Mutational analysis of a nanobody designed against a Burkholderiales DNA ligase family protein

The surface that the binder covers is largely hydrophobic, and is made up of one face of a helix, an exposed stretch of strand and the loops around them. It belongs to an ATP-dependent DNA ligase family profile domain-containing protein from Burkholderiales, and the sequence used here may be a single domain of that protein. The binder is a nanobody (VHH) of 124 residues. All structures and outcomes reflect how a prediction model sees the interface, and none comes from an experiment.

Target sequence: MAAPPLAELDPMLLAEAKQARADDGVICELKHDGYRLLAQVQGPSVALRSRGGADATGWYPELARDLAGLSRARVVLDGEVVVLDDLGRSDFERLHARSRRRGWYDGADAVVFVAFDVLVHRGKDVRDQPLETRKALLSRLLAKPRPSVLLCQSVPGEHAPQLYRMACELKLEGIVLKRLGSVYTGGEPRTGDWVKVKRPGATPAQRFERGDLTI

Starting nanobody: EVQLLESGGGEVQPGGSLRLSCAASGFSNRFSTESWYRQAPGKQREWVSTIMFGGETYYAESVKGRFTISRDNAKNTLYLQMSSLRAEDTAVYYCARSFILMTPGYLVLRFAVWGQGTLVTVKP

This is the structural model for those sequences.
């Protein structure tokens, strides 16, 4: 089956839970505070689409440069664009300030794309593949280092409470639990296969989930 | 707030062994990626070994089979056991710790807390 065009791909949405329970049926990841992007690459061509549908390609030329040539055949990656501090923690206020200018400027904070999923691989829709399979495809795709592109790491879900505590100690947003074996189901309604657990006192998601930079 | 302190360096004959330690203070955290790097005089800092949060270990080709990375989470201490030492292993050795749970490992230099280094000298 031909994969849908980028404009028809919707990001998978997170349900919310209050507790980070140990669960052998999930993996868990640190939740970074940034902007959700789908990144399409085909040969030299790169397109970045925000959760709200905006064309963000021109906003992050350093990311587009580093993604170019990732794959000759079409790929679509799912990830979070962030600005990272010296310890690798996401800093949303710096990201927002950088993104308002909608391009590079002297003294700009460089962004990083923290990739955590793949929707299209070698021109084929892989959203119906299990999470573990999509993760393996993504890991192989990103095996060669690129300065603006990082692969998000996961830990076994049995460690979710400990990872959550670490996120809180580092003042990160929290963690994301992802059900093993699950497929990628974009858009509403949320399936509950991806669940966030926020740090107490973290800024509400709605305040910082700005898919469009409405100016 | 996280501070790293290397120790265990010194002079050794070729073929000898040393054990380097890196004590951490601040956050006690087994989900960090921890690494050893080294810098010989006049050369760029180079990656030696990494232990991931899950315990998986990686080594530079030049040290495979001779060096072993390990850690003691109770003591919050990273180790590098060095064996069959050669003159080209002479360098200042640094530990680094990253909390970002991201790959690739070479970005540890960009997003890591570093120690001050400990000198290892392998006599000619």
């Amino acid at each position: 089956m031909a994969a849908p065009p980028l404009a028809e791909l919707d990001p998978m949405l997170l349900a919310e839970a209050k507790q980070a329970r140990a669960d052998d049926g999930v993996i868990c990841e640190l939740k970074h505070d940034g902007y959700r992007l789908l990144a399409q690459v085909q040969g030299p061509s790169v397109a970045l689409r925000s959760r709200g549908g905006a064309d963000a390609t021109g906003w992050y030329p350093e990311l587009a440069r580093d993604l170019a040539g990732l794959s000759r055949a079409r790929v679509v990656l799912d990830g979070e664009v962030v600005v990272l501090d010296d310890l690798g923690r996401s800093d949303f206020e710096r990201l927002h300030a950088r993104s308002r200018r909608r391009g590079w400027y002297d003294g700009a904070d460089a962004v990083v794309f923290v990739a955590f999923d793949v929707l299209v691989h070698r021109g084929k829709d892989v959203r119906d593949q299990p999470l573990e399979t999509r993760k393996a495809l993504l890991s192989r795709l990103l095996a060669k280092p690129r300065p603006s592109v990082l692969l998000c790491q996961s830990v076994p879900g049995e460690h979710a409470p400990q990872l959550y505590r670490m996120a809180c100690e580092l003042k990160l947003e929290g963690i994301v639990l992802k059900r093993l074996g699950s497929v990628y189901t974009g858009g509403e309604p949320r399936t509950g296969d991806w669940v966030k657990v926020k740090r107490p006192g973290a800024t509400p998601a709605q305040r910082f989930e700005r898919g469009d930079l409405t100016i | 707030e996280v501070q790293l302190l290397e120790s265990g360096g010194g002079e050794v004959q070729p073929g000898g062994s040393l054990r380097l330690s890196c004590a951490a203070s601040g956050f006690s955290n087994r989900f960090s990626t921890e690494s050893w790097y080294r810098q010989a005089p006049g050369k760029q800092r180079e990656w030696v070994s990494t232990i991931m949060f899950g315990g998986e270990t990686y080594y530079a080709e030049s040290v495979k089979g001779r060096f072993t990375i390990s850690r003691d989470n109770a003591k919050n201490t990273l180790y590098l056991q060095m064996s069959s030492l050669r003159a080209e292993d002479t360098a200042v050795y640094y530990c680094a710790r990253s909390f970002i749970l991201m790959t690739p490992g070479y970005l540890v230099l960009r997003f890591a807390v570093w120690g001050q280094g400990t000198l290892v000298t392998v006599k000619p």

Residues are numbered sequentially along each chain, not by an antibody scheme. In the starting design, CDR1 lies against the target helix, where binder F31 meets target H159, Q162, L163, M166 and the nearby V155. Binder F53, in CDR2, covers target Q153 to V155. CDR3 forms backbone hydrogen bonds with target L151 and Q153, and also reaches two target loops, L84 to G88 and P145 to P147. Each trial mutates the best design so far and is compared with it.

Trial 1. N29→H, in CDR1, scores about level with the starting design. Histidine keeps the contact that asparagine makes with target M166 and adds a hydrogen bond to target E169, while binder F111 picks up target L87. However, binder F27 loses target L170, and binder Y106 and R110 lose their contacts with target P145 and P147. The gains and losses may offset each other, and the mutation is not carried forward.

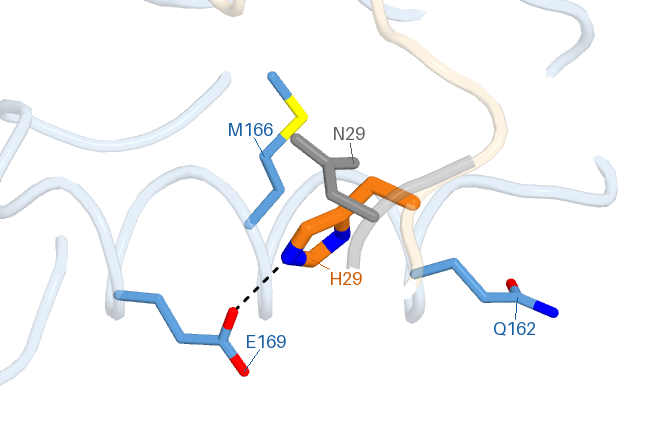
N29→H beside target Q162, M166 and E169, with the old side chain in gray, the new one in orange and target residues in blue. These views use one predicted model apiece and draw its polar contacts as dashes; the text goes by what most predictions agree on, which may be fewer bonds.

Trial 2. F111→V, in CDR3, is expected to reduce affinity. The phenylalanine ring rests against target L84 and G88, and the variant cannot be placed on the target with confidence. Valine is short and branches close to the backbone, so it probably cannot cover this loop as the ring does. F111 stays.

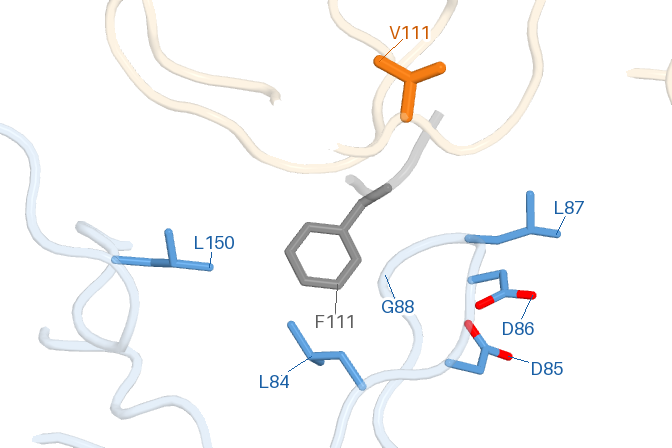
F111→V, laid onto the earlier design's pose, with target L84 to G88 and L150.

Trial 3. F31→Y in CDR1, combined with F111→V, scores below the starting design. Tyrosine adds a hydroxyl to a ring that sits among target V155, L163 and M166, while valine again removes the ring next to target L84. No reliable complex emerges, and the pair is dropped. Because F111→V is unfavorable by itself, the result says little about tyrosine at position 31.

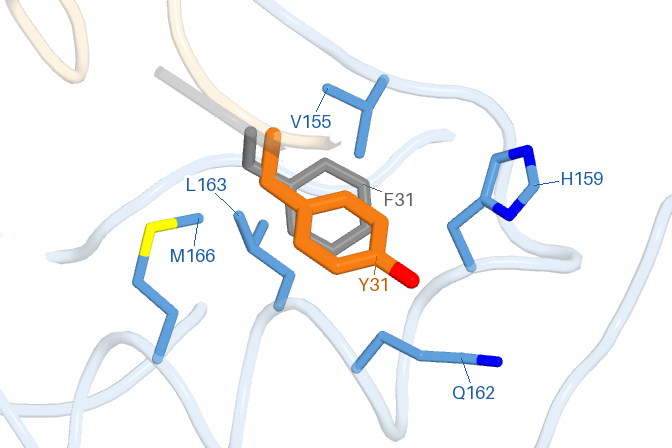
F31→Y with target V155, H159, Q162, L163 and M166.

Trial 4. Y106→E, in CDR3, is computed to be unfavorable. The tyrosine lies against target P145, whereas the position of the glutamate is uncertain. A proline ring offers a nonpolar surface and nothing to pair with a carboxylate, so a negative charge may be poorly accommodated here. The starting design is retained.

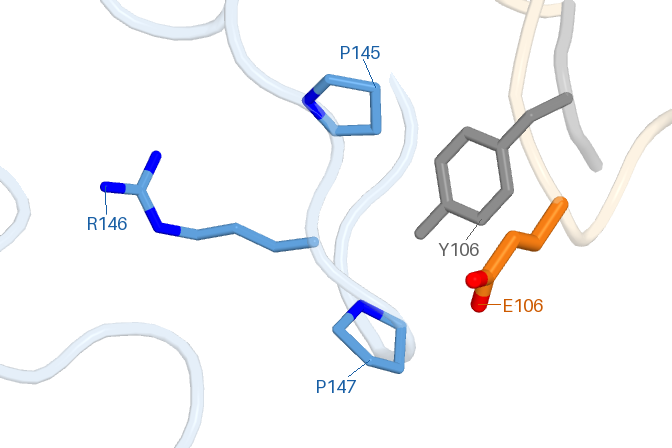
Y106→E with target P145, R146 and P147.

Trial 5. With Y106→G, the modelled interface deteriorates sharply. The side chain that meets target P145 is removed altogether, and the model settles on no dependable binding mode. Glycine also allows many more backbone conformations, so a loosened CDR3 could explain why the penalty exceeds that of glutamate. The mutation is discarded.

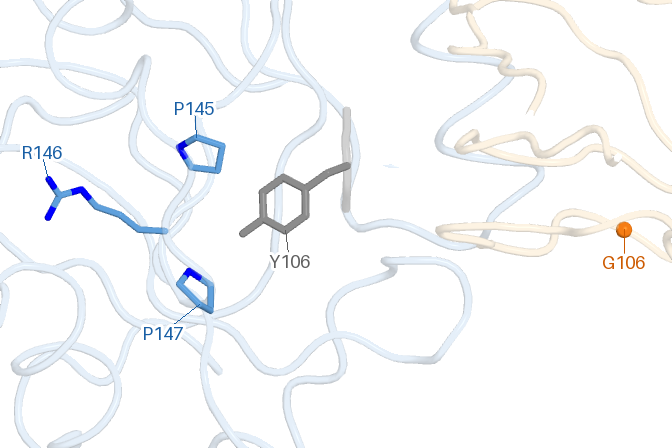
Y106→G, laid onto the earlier design's pose, with target P145, R146 and P147.

Trial 6. F111→E scores far below the starting design. A charged group replaces the ring that covers target L84 and G88, and the new contacts cannot be assigned. This target loop also carries D85 and D86, so charge repulsion plausibly adds to the loss of hydrophobic contact. The glutamate is not kept.

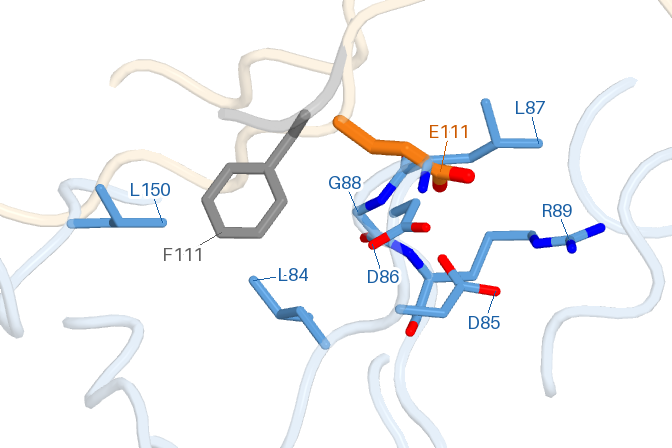
F111→E, laid onto the earlier design's pose, with target L84 to R89 and L150.

Trial 7. F99→D and F111→Y, both in CDR3, are together expected to reduce affinity. In the starting design, binder F99 touches target L170 on the helix and binder F111 touches target L84 and G88. The variant has no well-defined placement. Aspartate would be a poor partner for a leucine, whereas tyrosine preserves a ring, but this trial alone cannot separate the two effects. The pair is set aside.

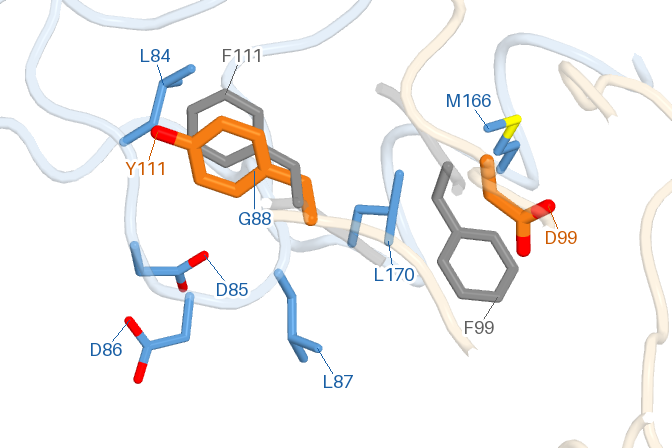
F99→D and F111→Y with target L84 to G88, M166 and L170.

Trial 8. The CDR3 pair T103→N and F111→L is computed to be unfavorable. Binder T103 makes a backbone-to-backbone hydrogen bond with target L151 and a further hydrogen bond to target Q153. Asparagine might disturb this pairing, and leucine, although hydrophobic, offers no flat face to target L84 and G88. The prediction is too uncertain to show which matters, and neither mutation is adopted.

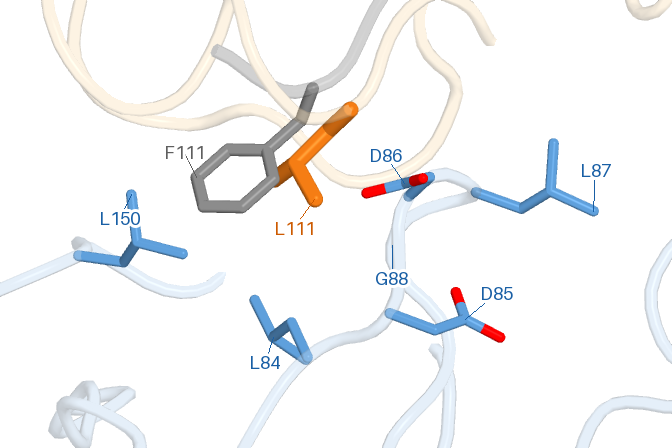
F111→L with target L84 to G88 and L150.

Trial 9. When F111→I is combined with its CDR3 neighbor A112→Y, the modelled interface deteriorates. Binder A112 only grazes target D86, so tyrosine adds bulk at the margin of the site, while isoleucine takes away the ring over target L84 and G88. Either could be responsible, and there is no trustworthy geometry to consult. Both are dropped.

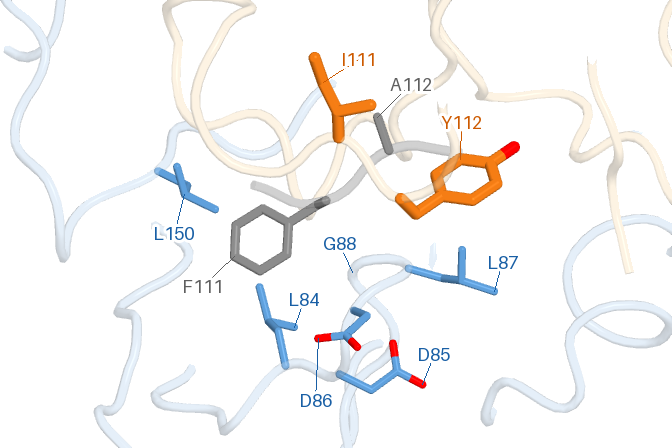
F111→I and A112→Y, laid onto the earlier design's pose, with target L84 to G88 and L150.

Trial 10. S28→Y and N29→L, both in CDR1, together score below the starting design. Binder S28 makes only glancing contact with target E169, and binder N29 leans on target M166. Leucine would seem a reasonable neighbor for methionine, yet the variant does not dock convincingly. The contacts do not explain the result, and the pair is not retained.

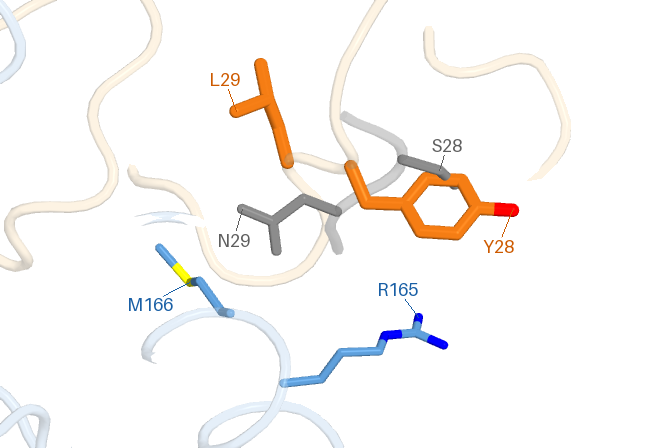
S28→Y and N29→L with target R165 and M166.

Trial 11. I100→F, in CDR3, is expected to reduce affinity. Isoleucine contacts target G88, and the location of the new ring is not reliably predicted. The larger side chain may be hard to fit beside binder L101, whose backbone is hydrogen-bonded to target Q153. The starting design remains the best design so far.

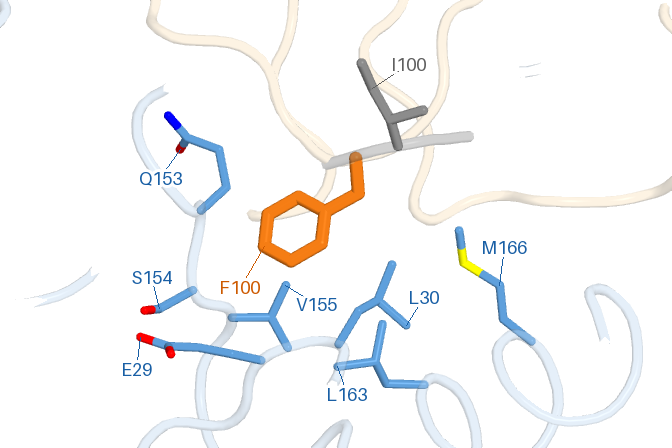
I100→F with target E29, L30, Q153 to V155, L163 and M166.

Trial 12. F111→M is computed to be unfavorable. A flexible, nonpolar chain replaces the ring against target L84 and G88, and the binding mode becomes uncertain. Taken with the valine result, this suggests that hydrophobic character alone is not enough and that the site prefers a rigid, flat group. Methionine is rejected.

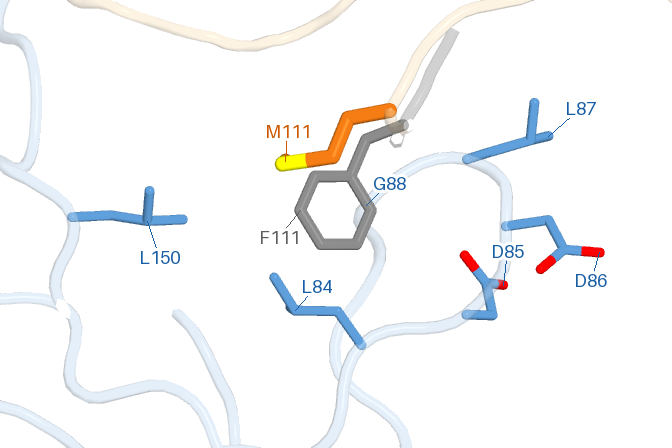
F111→M, laid onto the earlier design's pose, with target L84 to G88 and L150.

Trial 13. F111→Y, on its own, is expected to enhance affinity. Tyrosine covers target L84 and G88 as phenylalanine does, and binder F99 gains a contact with target M166. This fits a preference for an aromatic ring, which can lie close to the backbone at a glycine. No hydrogen bond is seen for the hydroxyl, so its contribution is unclear. The variant in trial 7 differs from this one only by F99→D, which identifies the aspartate as the liability there. F111→Y is carried forward.

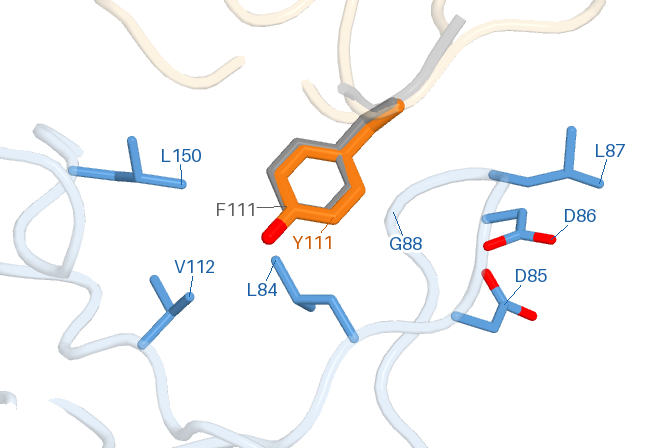
F111→Y with target L84 to G88, V112 and L150.

Trial 14. With I100→P and Y106→P, both in CDR3, the modelled interface improves over the best design so far. Binder position 100 exchanges its contact with target G88 for contacts with target M166 and L170. Binder P106 still meets target P145, but lacks the hydrogen bond that Y106 makes to the backbone of target R146 in the preceding design. Elsewhere, binder F99 leaves target M166 and gains target L87 and G88, and binder R30 reaches target Q162. Binder F27 and N29 lose target E169 and M166, respectively. Proline restricts the backbone, so the pair may hold CDR3 in a shape suited to both helix and loop, although neither mutation can be credited separately. Both are carried forward.

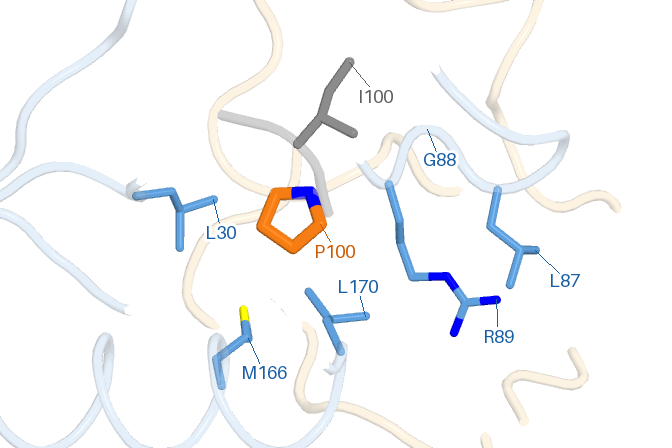
I100→P with target L30, L87, G88, R89, M166 and L170.

Trial 15. T103→S, in CDR3, scores above the best design so far. In that design the threonine simply rests against target L151, without the hydrogen bonds seen at the start. Serine touches both L151 and Q153 of the target and forms a hydrogen bond to the L151 backbone, while binder P106 eases away from target P145. Removing the methyl group probably lets this part of CDR3 settle closer to the strand. The serine is kept.

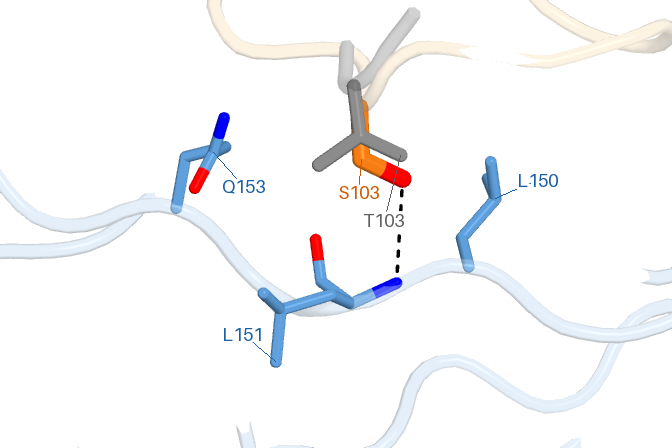
T103→S with target L150, L151 and Q153.

Trial 16. F31→H, in CDR1, is expected to reduce affinity greatly. Phenylalanine nestles among target V155, H159, Q162, L163 and M166, whereas histidine leaves all of them to touch and hydrogen-bond with target E169. Binder F53 moves onto target Q162, L163 and M166, binder R30 loses target Q162, and binder S103 no longer fits against target L151 and Q153. The more polar ring appears unable to hold this mostly hydrophobic site, so that the binder shifts and the new hydrogen bond does not compensate. F31 is retained.

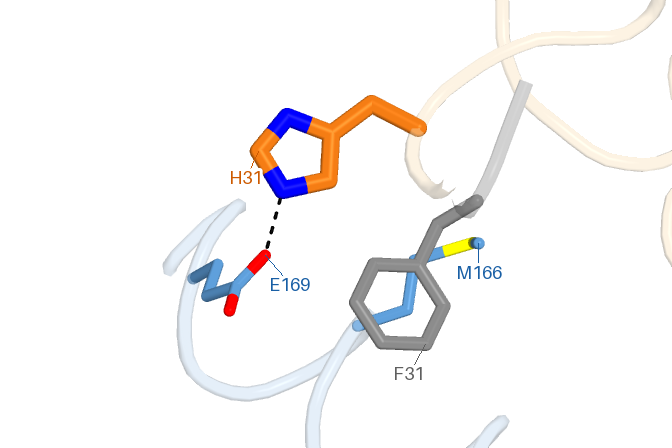
F31→H, with the old binder laid onto the new pose, beside target M166 and E169.

Trial 17. P106→V is computed to be roughly neutral. Proline only brushes target P145 and P147, and valine likewise makes slight contact with P145. Binder R30 gains a hydrogen bond to target H159 without an evident overall benefit. In this design, position 106 seems to accept a compact nonpolar residue without needing proline specifically. P106 stays.

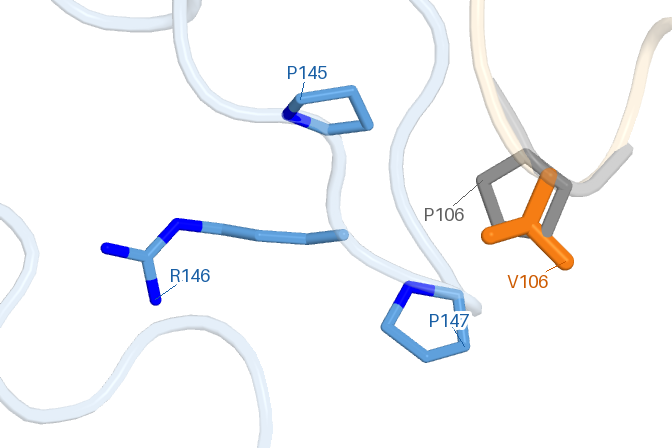
P106→V with target P145, R146 and P147.

The best design overall is that of trial 15, which carries I100→P, T103→S, Y106→P and F111→Y, all in CDR3. It scores far above the starting design, although its interface is predicted with only moderate confidence.

Final nanobody: EVQLLESGGGEVQPGGSLRLSCAASGFSNRFSTESWYRQAPGKQREWVSTIMFGGETYYAESVKGRFTISRDNAKNTLYLQMSSLRAEDTAVYYCARSFPLMSPGPLVLRYAVWGQGTLVTVKP

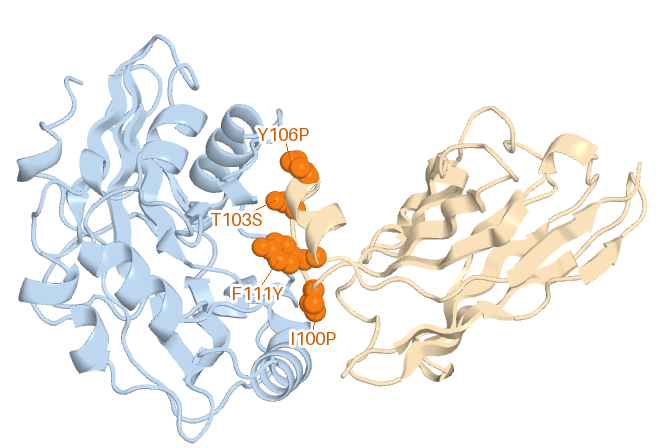
The whole final complex, with the target in pale blue, the binder in pale orange and the side chains that differ from the start as orange spheres.

The predictions favor a binder that sets one aromatic ring on the target helix and another on the L84 to G88 loop. At the helix, binder F31 sits among target V155, H159, Q162, L163 and M166. At the loop, binder Y111 covers target L84, D86, L87 and G88, with phenylalanine the next best residue tried. Binder F99 bridges the two regions, from target L87, G88 and R89 to L170, and binder P100 lies on target M166 and L170, though that proline was introduced only together with P106.

Along the target strand, the predictions favor a small polar residue at binder position 103, where serine bonds to the backbone of target L151. Nonpolar binder residues surround it: L101 against target L30, V155 and L163, and M102 and L107 against target L150. These three were never mutated, so their importance is inferred from contacts alone. At the peripheral position 106, proline and valine serve about equally.

The computed results argue most strongly against histidine at binder position 31, glycine at 106 and glutamate at 111. They also disfavor aspartate at 99, phenylalanine at 100, glutamate at 106, and valine or methionine at 111. On this surface, the models prefer well-fitted aromatic and nonpolar side chains, and every variant that adds a negative charge to CDR3 scores below its parent.